Nanobody designs against Crateriforma SufE

The binder covers a mixed surface on SufE, a cysteine desulfuration protein from Crateriforma. On one side is a helix in which acidic side chains surround exposed hydrophobic ones. Beside it, loops and further helical segments offer backbone groups, a histidine and charges of both signs.

Target sequence, which may be one domain of the protein: MIDEIVQDIEDCDDPREQFELLIELGDQAESLDDKWKIENFRVQGCTSNVWLVALPDDSSPSGLKFLADSDAHLVRGLVTLVLYLVKDKTAAEIAEYDFESKFDQLGLARHLSSARSNGLKSMADRVRQLSQMPAE

Starting nanobody: QVQLVESGGGLVQPGGSLRLSCAASGSDGFVFRMGWYRQAPGEQRESVASMLGERRTNYADSVKGRFTISRDNAKNTVALQMNSLKPEDTAVYYCHADVDYERYSVRYWGQGTQVTVSS

Predicted starting complex, target first:
Amino acid sequence: MIDEIVQDIEDCDDPREQFELLIELGDQAESLDDKWKIENFRVQGCTSNVWLVALPDDSSPSGLKFLADSDAHLVRGLVTLVLYLVKDKTAAEIAEYDFESKFDQLGLARHLSSARSNGLKSMADRVRQLSQMPAE
Amino acid sequence: QVQLVESGGGLVQPGGSLRLSCAASGSDGFVFRMGWYRQAPGEQRESVASMLGERRTNYADSVKGRFTISRDNAKNTVALQMNSLKPEDTAVYYCHADVDYERYSVRYWGQGTQVTVSS
């Protein structure tokens, strides 16, 4: 389900279709409990509210399970995409991952407003930051 | 603010058909999804059908093959063709519209229209 949606996003040339696919991607995301929707977990640099949590997960290559949510449906899709891109990466791989090149490959810079593009970069930076911190 | 006006409810015999319509007006954002929920007395409101954009539909299992959703994005209208109606379809049907304002999204609801399927 999520794999198919991400593949469709990668194959998509139409900005309107891509917008809809991103919303669909966010709709498939695991829900974030309201207890995590507090300032401590809010991503700075986004015009929408975005919350991002990293929990210990020994089964993950990074040792972390990321959960996220947003009060804007498109942005919820964007953060879900970021989490998908890192789900099988070690912390070292996340630290070196070229998010900007991947976002360019997907055409996101061409199709997003500057505010949304900046927010996307902030979300990626936060994932990288969290992947480099000790587990709580 | 978005206002939703539903129409097309009523009383129908089992096996009959109804067509619900809903128009969204006053939108100051982008309406990316429209759809229908229903609520029978004493039950939780449940999704019936929705349409994301012009092509991406979702249906509750209980209505698949009997109900068809359609949408005119230029007019921000949605319709629900309900065929082969059963007494279990008796409920208040609510239209919704999901609107993107870039910084956030909002779901707006209509006032509801009663559908009663009874002999």
């Amino acid at each position: 389900m999520i794999d198919e949606i991400v593949q469709d996003i990668e194959d998509c040339d139409d900005p309107r279709e891509q917008f809809e696919l991103l919303i669909e991607l966010g709709d498939q995301a695991e829900s974030l409990d309201d207890k995590w929707k507090i300032e401590n977990f809010r991503v700075q640099g986004c015009t929408s509210n975005v919350w991002l949590v990293a929990l210990p997960d020994d089964s993950s290559p990074s040792g972390l399970k990321f959960l996220a949510d947003s009060d804007a449906h498109l942005v919820r899709g964007l953060v879900t995409l970021v989490l998908y891109l890192v789900k099988d990466k070690t912390a070292a791989e996340i630290a070196e991952y070229d998010f900007e090149s991947k976002f360019d490959q997907l055409g996101l810079a061409r199709h997003l407003s500057s505010a949304r593009s900046n927010g996307l970069k902030s979300m990626a930076d936060r994932v990288r930051q969290l992947s480099q911190m000790p587990a709580e | 603010q978005v206002q939703l006006v539903e129409s097309g409810g009523g009383l129908v015999q089992p096996g009959g058909s109804l067509r619900l319509s809903c128009a969204a007006s006053g939108s100051d954002g982008f309406v990316f999804r429209m759809g229908w929920y229903r609520q029978a007395p004493g039950e939780q409101r449940e999704s019936v059908a929705s349409m994301l954009g012009e092509r991406r539909t979702n249906y509750a299992d209980s209505v698949k093959g009997r109900f068809t959703i359609s949408r005119d994005n230029a007019k921000n209208t949605v319709a629900l063709q309900m065929n082969s109606l059963k007494p279990e379809d008796t409920a208040v049907y609510y239209c919704h519209a999901d609107v993107d304002y870039e910084r956030y999204s909002v779901r707006y609801w209509g006032q509801g229209t009663q559908v009663t399927v009874s002999s």

All structures and binding outcomes here come from evaluating computed interfaces, and none is measured. Numbering runs sequentially along each chain and follows no antibody scheme.

The binder's CDR1 and CDR2 lie along the target helix from Arg16 to Asp27, while CDR3 reaches the regions around target Ser48, His73 and Arg116. Every edit is to the binder. Each design is built on and compared with the reference, the best design up to that point, beginning with the starting nanobody.

1. E54R+S105Y changes Glu54 in CDR2, which grazes target Glu20, and Ser105 in CDR3, which hydrogen-bonds to target Asp71 and His73. Modelled binding drops sharply. No reliable bound structure emerges, so the cause is uncertain, but a tyrosine ring may not fit where serine sits so close to the target backbone.

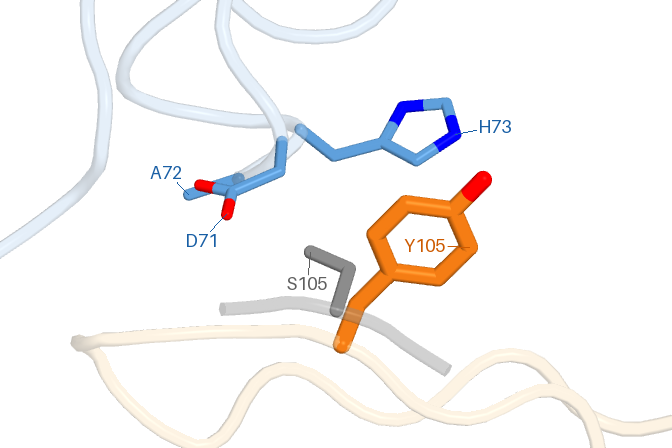
S105Y beside target Asp71, Ala72 and His73, with the old side chain gray, the new one orange and target residues blue. Dashes in these pictures mark polar contacts in a single prediction; a bond that most other predictions lack is treated as absent in the text.

2. G53A+D100N alters Gly53 in CDR2, in marginal contact with target Glu20, and Asp100 in CDR3, which rests against target Phe19 and forms a salt bridge with Arg116. The binder is predicted to hold the target far less tightly, and its placement is uncertain. Neutral asparagine cannot keep the salt bridge, and alanine may restrict the CDR2 turn. Either could be responsible.

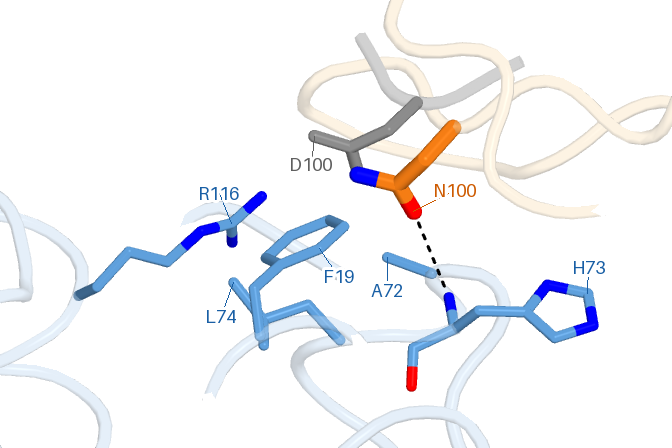
D100N with target Phe19, His73 and Arg116.

3. F30V+S105Y shrinks Phe30 in CDR1, which lies against target Arg16 and Phe19, and replaces the serine bonded to target Asp71 and His73. The prediction is a much worse binder with no dependable binding arrangement. Tyr105 is shared with design 1, which makes it a suspect, although valine also offers less packing surface than phenylalanine.

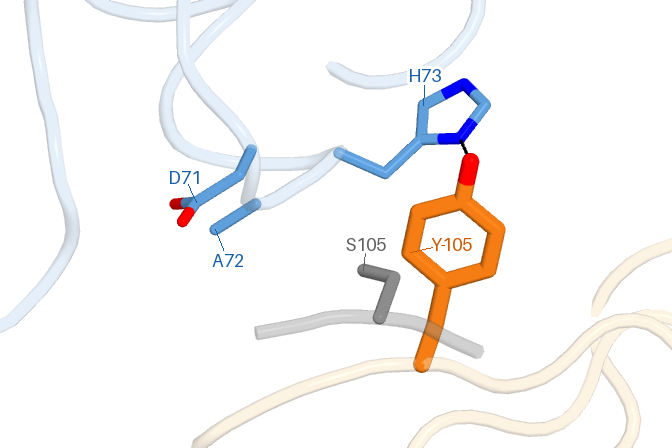
S105Y next to target Asp71, Ala72 and His73.

4. F32I+E102Y replaces Phe32 in CDR1, which touches target Ile23 and His73, and Glu102 in CDR3, which hydrogen-bonds to target Ser48 and Ser113 and lies along Arg116. Computed binding falls steeply, and the new contacts cannot be assigned. Removing a flat ring from a hydrophobic patch could hurt, as could removing an acid beside the target's arginine.

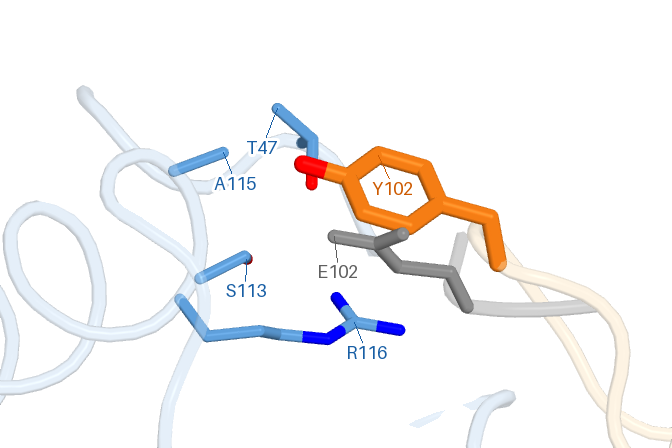
E102Y among target Thr47, Ser113, Ala115 and Arg116.

5. R33K exchanges the CDR1 arginine that forms a salt bridge with target Asp27. The edit is expected to leave binding weaker. Lysine keeps the bridge, and binder Asp100 gains a hydrogen bond to the target His73 backbone. However, binder Arg56 loses target Glu17 and Leu21, and binder Glu102 loses its bond to target Ser48. The shorter lysine may reach its partner only by shifting the surrounding interface.

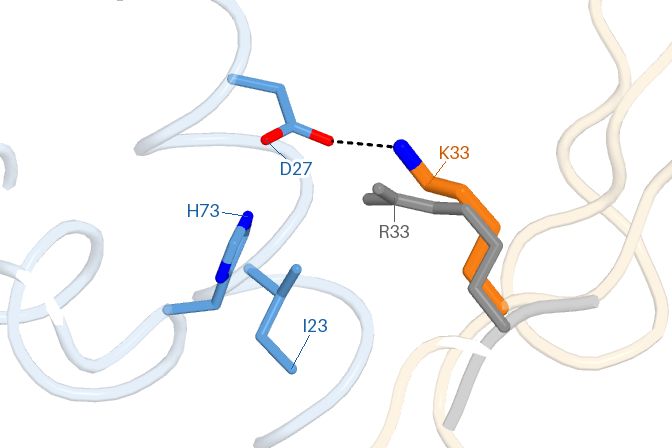
R33K with target Ile23, Asp27 and His73.

6. F32M+R103M puts methionine in place of Phe32, against target Ile23 and His73, and of Arg103 in CDR3, whose backbone hydrogen-bonds to target Ser48. This is modelled as a far poorer binder, without a trustworthy complex. Flexible methionine may be a weak substitute for the ring, and losing a positive charge may matter against an acidic target.

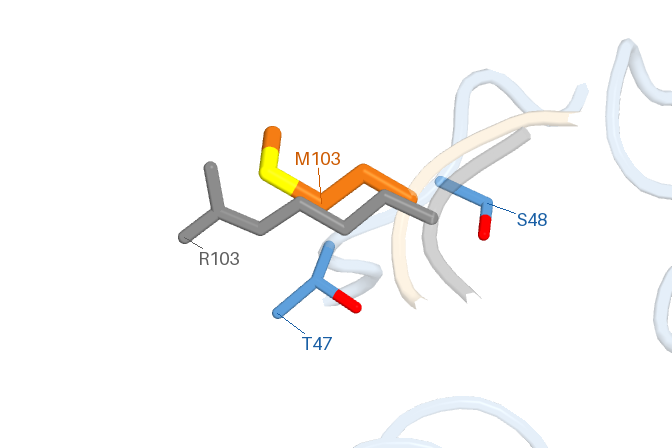
R103M near target Thr47 and Ser48.

7. R103K changes only the arginine whose backbone bonds to target Ser48. Predicted binding holds steady, and the edit is not kept. Lysine makes the same backbone bond and carries the same charge, suggesting that arginine's particular head group adds little here.

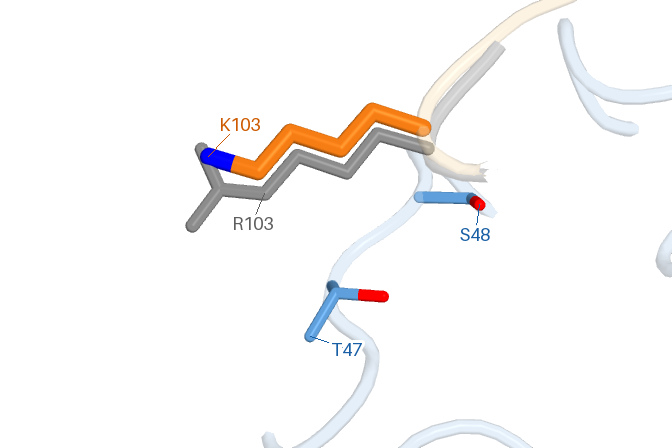
R103K near target Thr47 and Ser48.

8. S105T adds a methyl group to the serine that bonds to the backbones of target Asp71 and His73 and to the His73 side chain. The binder is predicted to bind more tightly, and this design becomes the reference. Threonine keeps the bonds to the target backbone and still rests on His73, though the bond to that side chain is absent in this model. The contacts do not explain the gain. Threonine's branch may fill a little space or favor the extended backbone shape that pairs with the target.

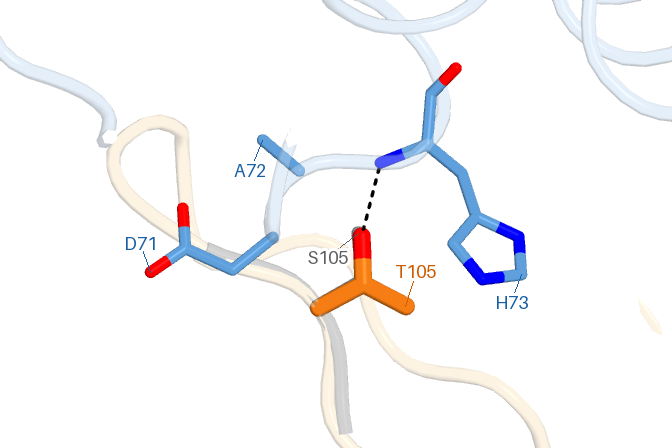
S105T against target Asp71, Ala72 and His73.

9. R103K is now made alongside Thr105. In this reference, binder Arg103 bonds to the backbone of target Thr47 as well as to Ser48. The change is computed to be about neutral and is not carried forward. Lysine retains only the Ser48 bond, so the Thr47 bond appears to be worth little.

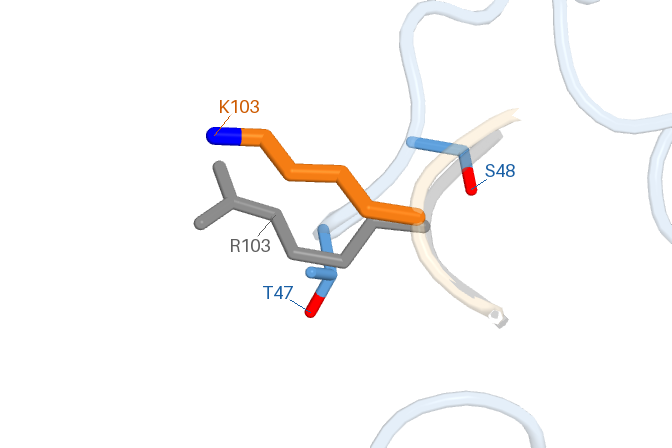
R103K beside target Thr47 and Ser48.

10. L52Q+Y104S changes Leu52 in CDR2, which nestles against target Glu20, Ile23 and Glu24, and Tyr104 in CDR3, which leans on target Asp71. Modelled binding drops heavily, and the binder cannot be placed with confidence. Glutamine brings a polar amide to a hydrophobic contact, while serine removes most of the side chain at 104. Both may contribute.

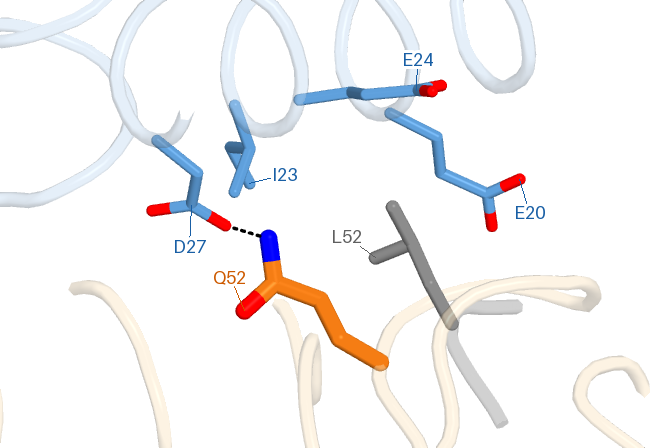
L52Q with target Glu20, Ile23, Glu24 and Asp27.

11. L52N changes just the leucine lying on target Glu20, Ile23 and Glu24. The expected result is much looser binding, with no reliable complex to inspect. Asparagine is close to leucine in shape but polar. The likely lesson is that this spot needs a hydrocarbon despite its acidic surroundings, because target Ile23 and the glutamates' carbon stems offer an amide little in return for shedding water.

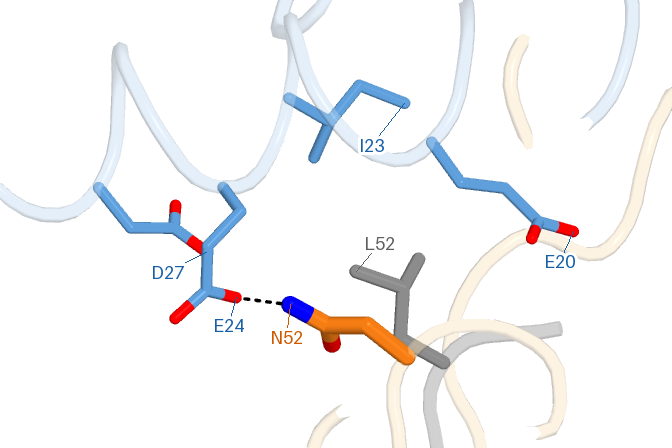
L52N with target Glu20, Ile23, Glu24 and Asp27.

12. R103Y substitutes an aromatic ring for the arginine bonded to target Thr47 and Ser48. The prediction is a worse binder. Tyrosine keeps the backbone bond to Ser48 and presses against Thr47 in place of bonding to it. Lysine also gives up the Thr47 bond without evident cost, so the missing positive charge or the ring's bulk is the likelier cause.

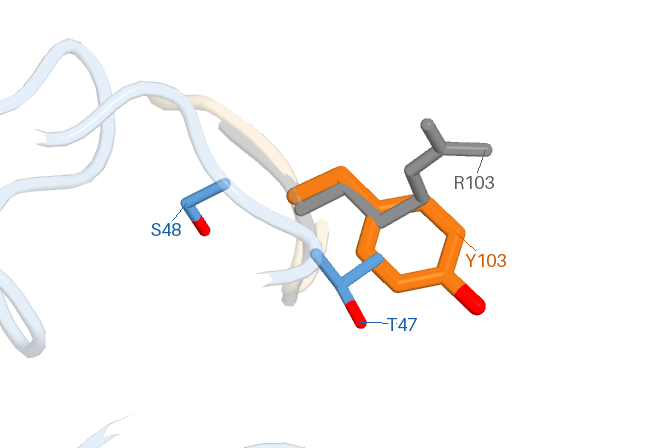
R103Y beside target Thr47 and Ser48.

13. L52N+D100Y replaces the leucine on the target helix and the aspartate that contacts target Phe19 and Arg116. Computed binding falls sharply, leaving no credible bound structure. L52N does this alone in design 11, so little can be learned about Tyr100, although it cannot form the salt bridge.

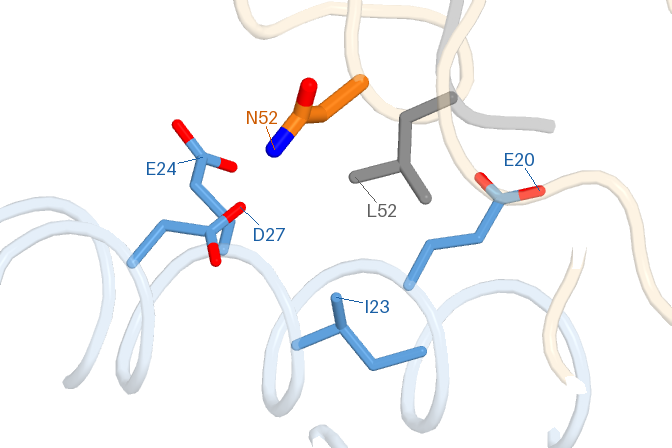
L52N facing target Glu20, Ile23 and Glu24.

14. F30W+T105Q enlarges both Phe30, against target Arg16 and Phe19, and Thr105, against target Asp71 and His73. The pair is predicted to leave binding far weaker. Tryptophan keeps the same partners. Glutamine keeps the bond to the His73 backbone but loses the His73 packing and the backbone pairing with Asp71. Binder Glu102 also loses contacts with target Ser113 and Arg116, and binder Arg103 its bond to target Ser48. This suggests that the longer glutamine displaces CDR3, though tryptophan may share the blame.

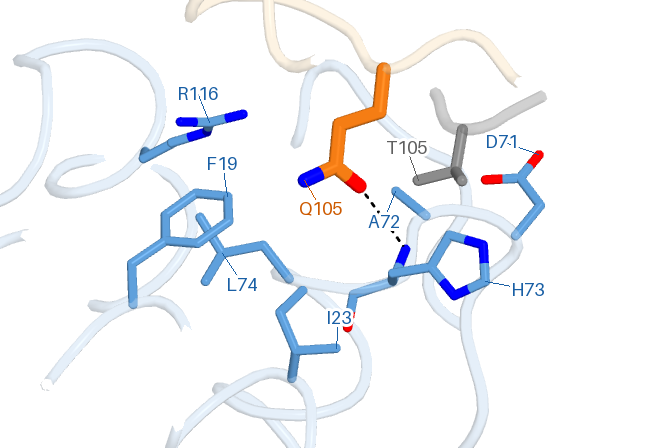
T105Q among target residues including Asp71, His73 and Arg116.

15. F30M+L52V swaps in smaller hydrophobic residues for Phe30, on target Arg16 and Phe19, and Leu52, on target Glu20, Ile23 and Glu24. This is modelled as a much poorer binder. Methionine retains Phe19 but not Arg16, and valine no longer reaches Glu24. Hydrophobic character apparently needs enough size to cover the helix, although neither edit is tested alone.

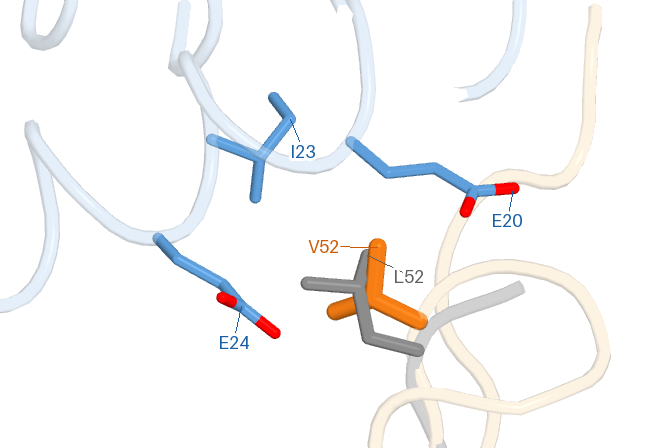
L52V with target Glu20, Ile23 and Glu24.

16. Y101E+Y104R replaces two CDR3 tyrosines: Tyr101 has no consistent target contact, and Tyr104 leans on target Asp71. Predicted binding rises, and this design becomes the reference, with Thr105 retained. Glu101 likewise finds no steady partner, while Arg104 lies against Asp71. Binder Arg103 now rests on target Thr47 and loses its Ser48 bond, and binder Phe32 and Asp100 lose contact with target Phe19. In the binder framework, Asn73 meets target Arg16, and Arg71 brings a like charge near it. Arginine plausibly suits the acidic Asp71, but no salt bridge is seen there, and the gain belongs to the pair of edits.

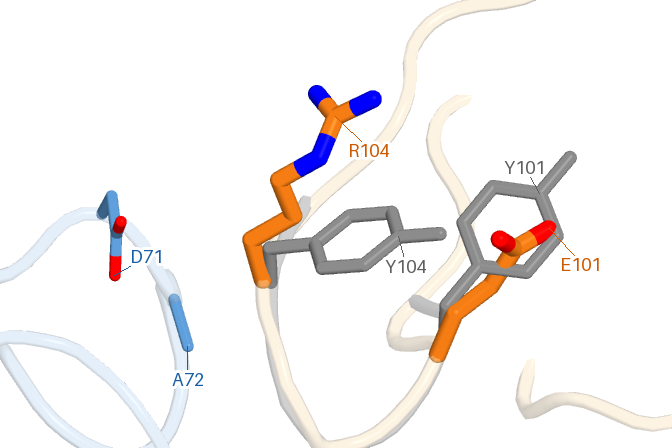
Y101E+Y104R with target Asp71 and Ala72.

17. L52K+R56E changes Leu52, now against target Ile23 and Glu24, and Arg56 in CDR2, which forms salt bridges with target Glu17, Glu20 and Glu24 and touches Leu21. The binder is expected to bind far less tightly, and its position is unresolved. Glutamate at 56 would face a cluster of like charges, while lysine at 52 would bring a charge to the hydrophobic contact. Either might be enough.

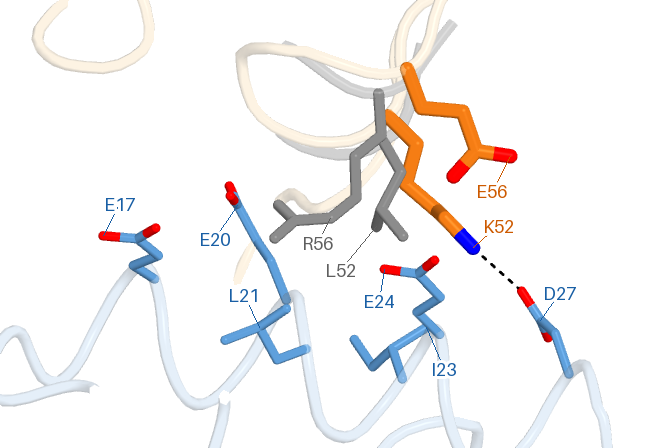
L52K+R56E along target Glu17, Glu20, Ile23 and Glu24.

18. V31I slightly lengthens a CDR1 side chain that only brushes target Arg16. The prediction is a neutral change, and the reference stands. Isoleucine remains at the fringe of Arg16, probably too peripheral to matter. Binder Arg103 loses its contact with target Thr47 at no apparent cost.

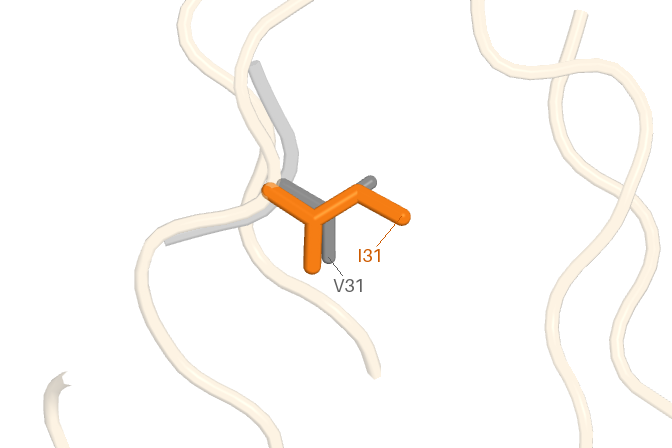
V31I, with no target residue near enough to be drawn.

The best design overall is design 16, which carries Y101E+Y104R+S105T. It is predicted to bind far better than the starting nanobody, and its interface is modelled with confidence.

Final sequence: QVQLVESGGGLVQPGGSLRLSCAASGSDGFVFRMGWYRQAPGEQRESVASMLGERRTNYADSVKGRFTISRDNAKNTVALQMNSLKPEDTAVYYCHADVDEERRTVRYWGQGTQVTVSS

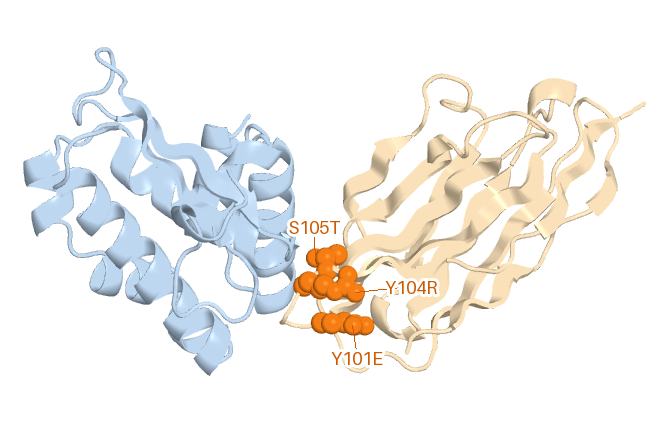
The whole final complex, with the target pale blue, the binder pale orange and the side chains changed by Y101E+Y104R+S105T as orange spheres.

Along the target's acidic helix, the predictions favor hydrophobic packing flanked by positive charge. Binder Leu52 on target Ile23 is the clearest requirement, since every design that replaces it fares far worse, including L52N alone. Binder Phe30 and Phe32 cover target Phe19 and Ile23 and appear worth keeping, though they are only changed alongside other edits. Binder Arg33, Arg55 and Arg56 pair with the helix's acids, and at 33 arginine is preferred even to lysine.

In CDR3, the predictions favor a small hydroxyl residue at 105, threonine over serine, with its backbone paired to target Asp71. In the final model it also hydrogen-bonds to the target His73 side chain. Position 103 accepts arginine or lysine more readily than tyrosine, and Glu101 with Arg104 is preferred to the original tyrosines. Binder Asp100 and Glu102 engage target Arg116, though their individual worth is untested. The edits to avoid, as modelled, are polar residues at 52 and, on the weaker evidence of paired edits, large residues at 105, smaller hydrophobic residues on the helix and an acid at 56.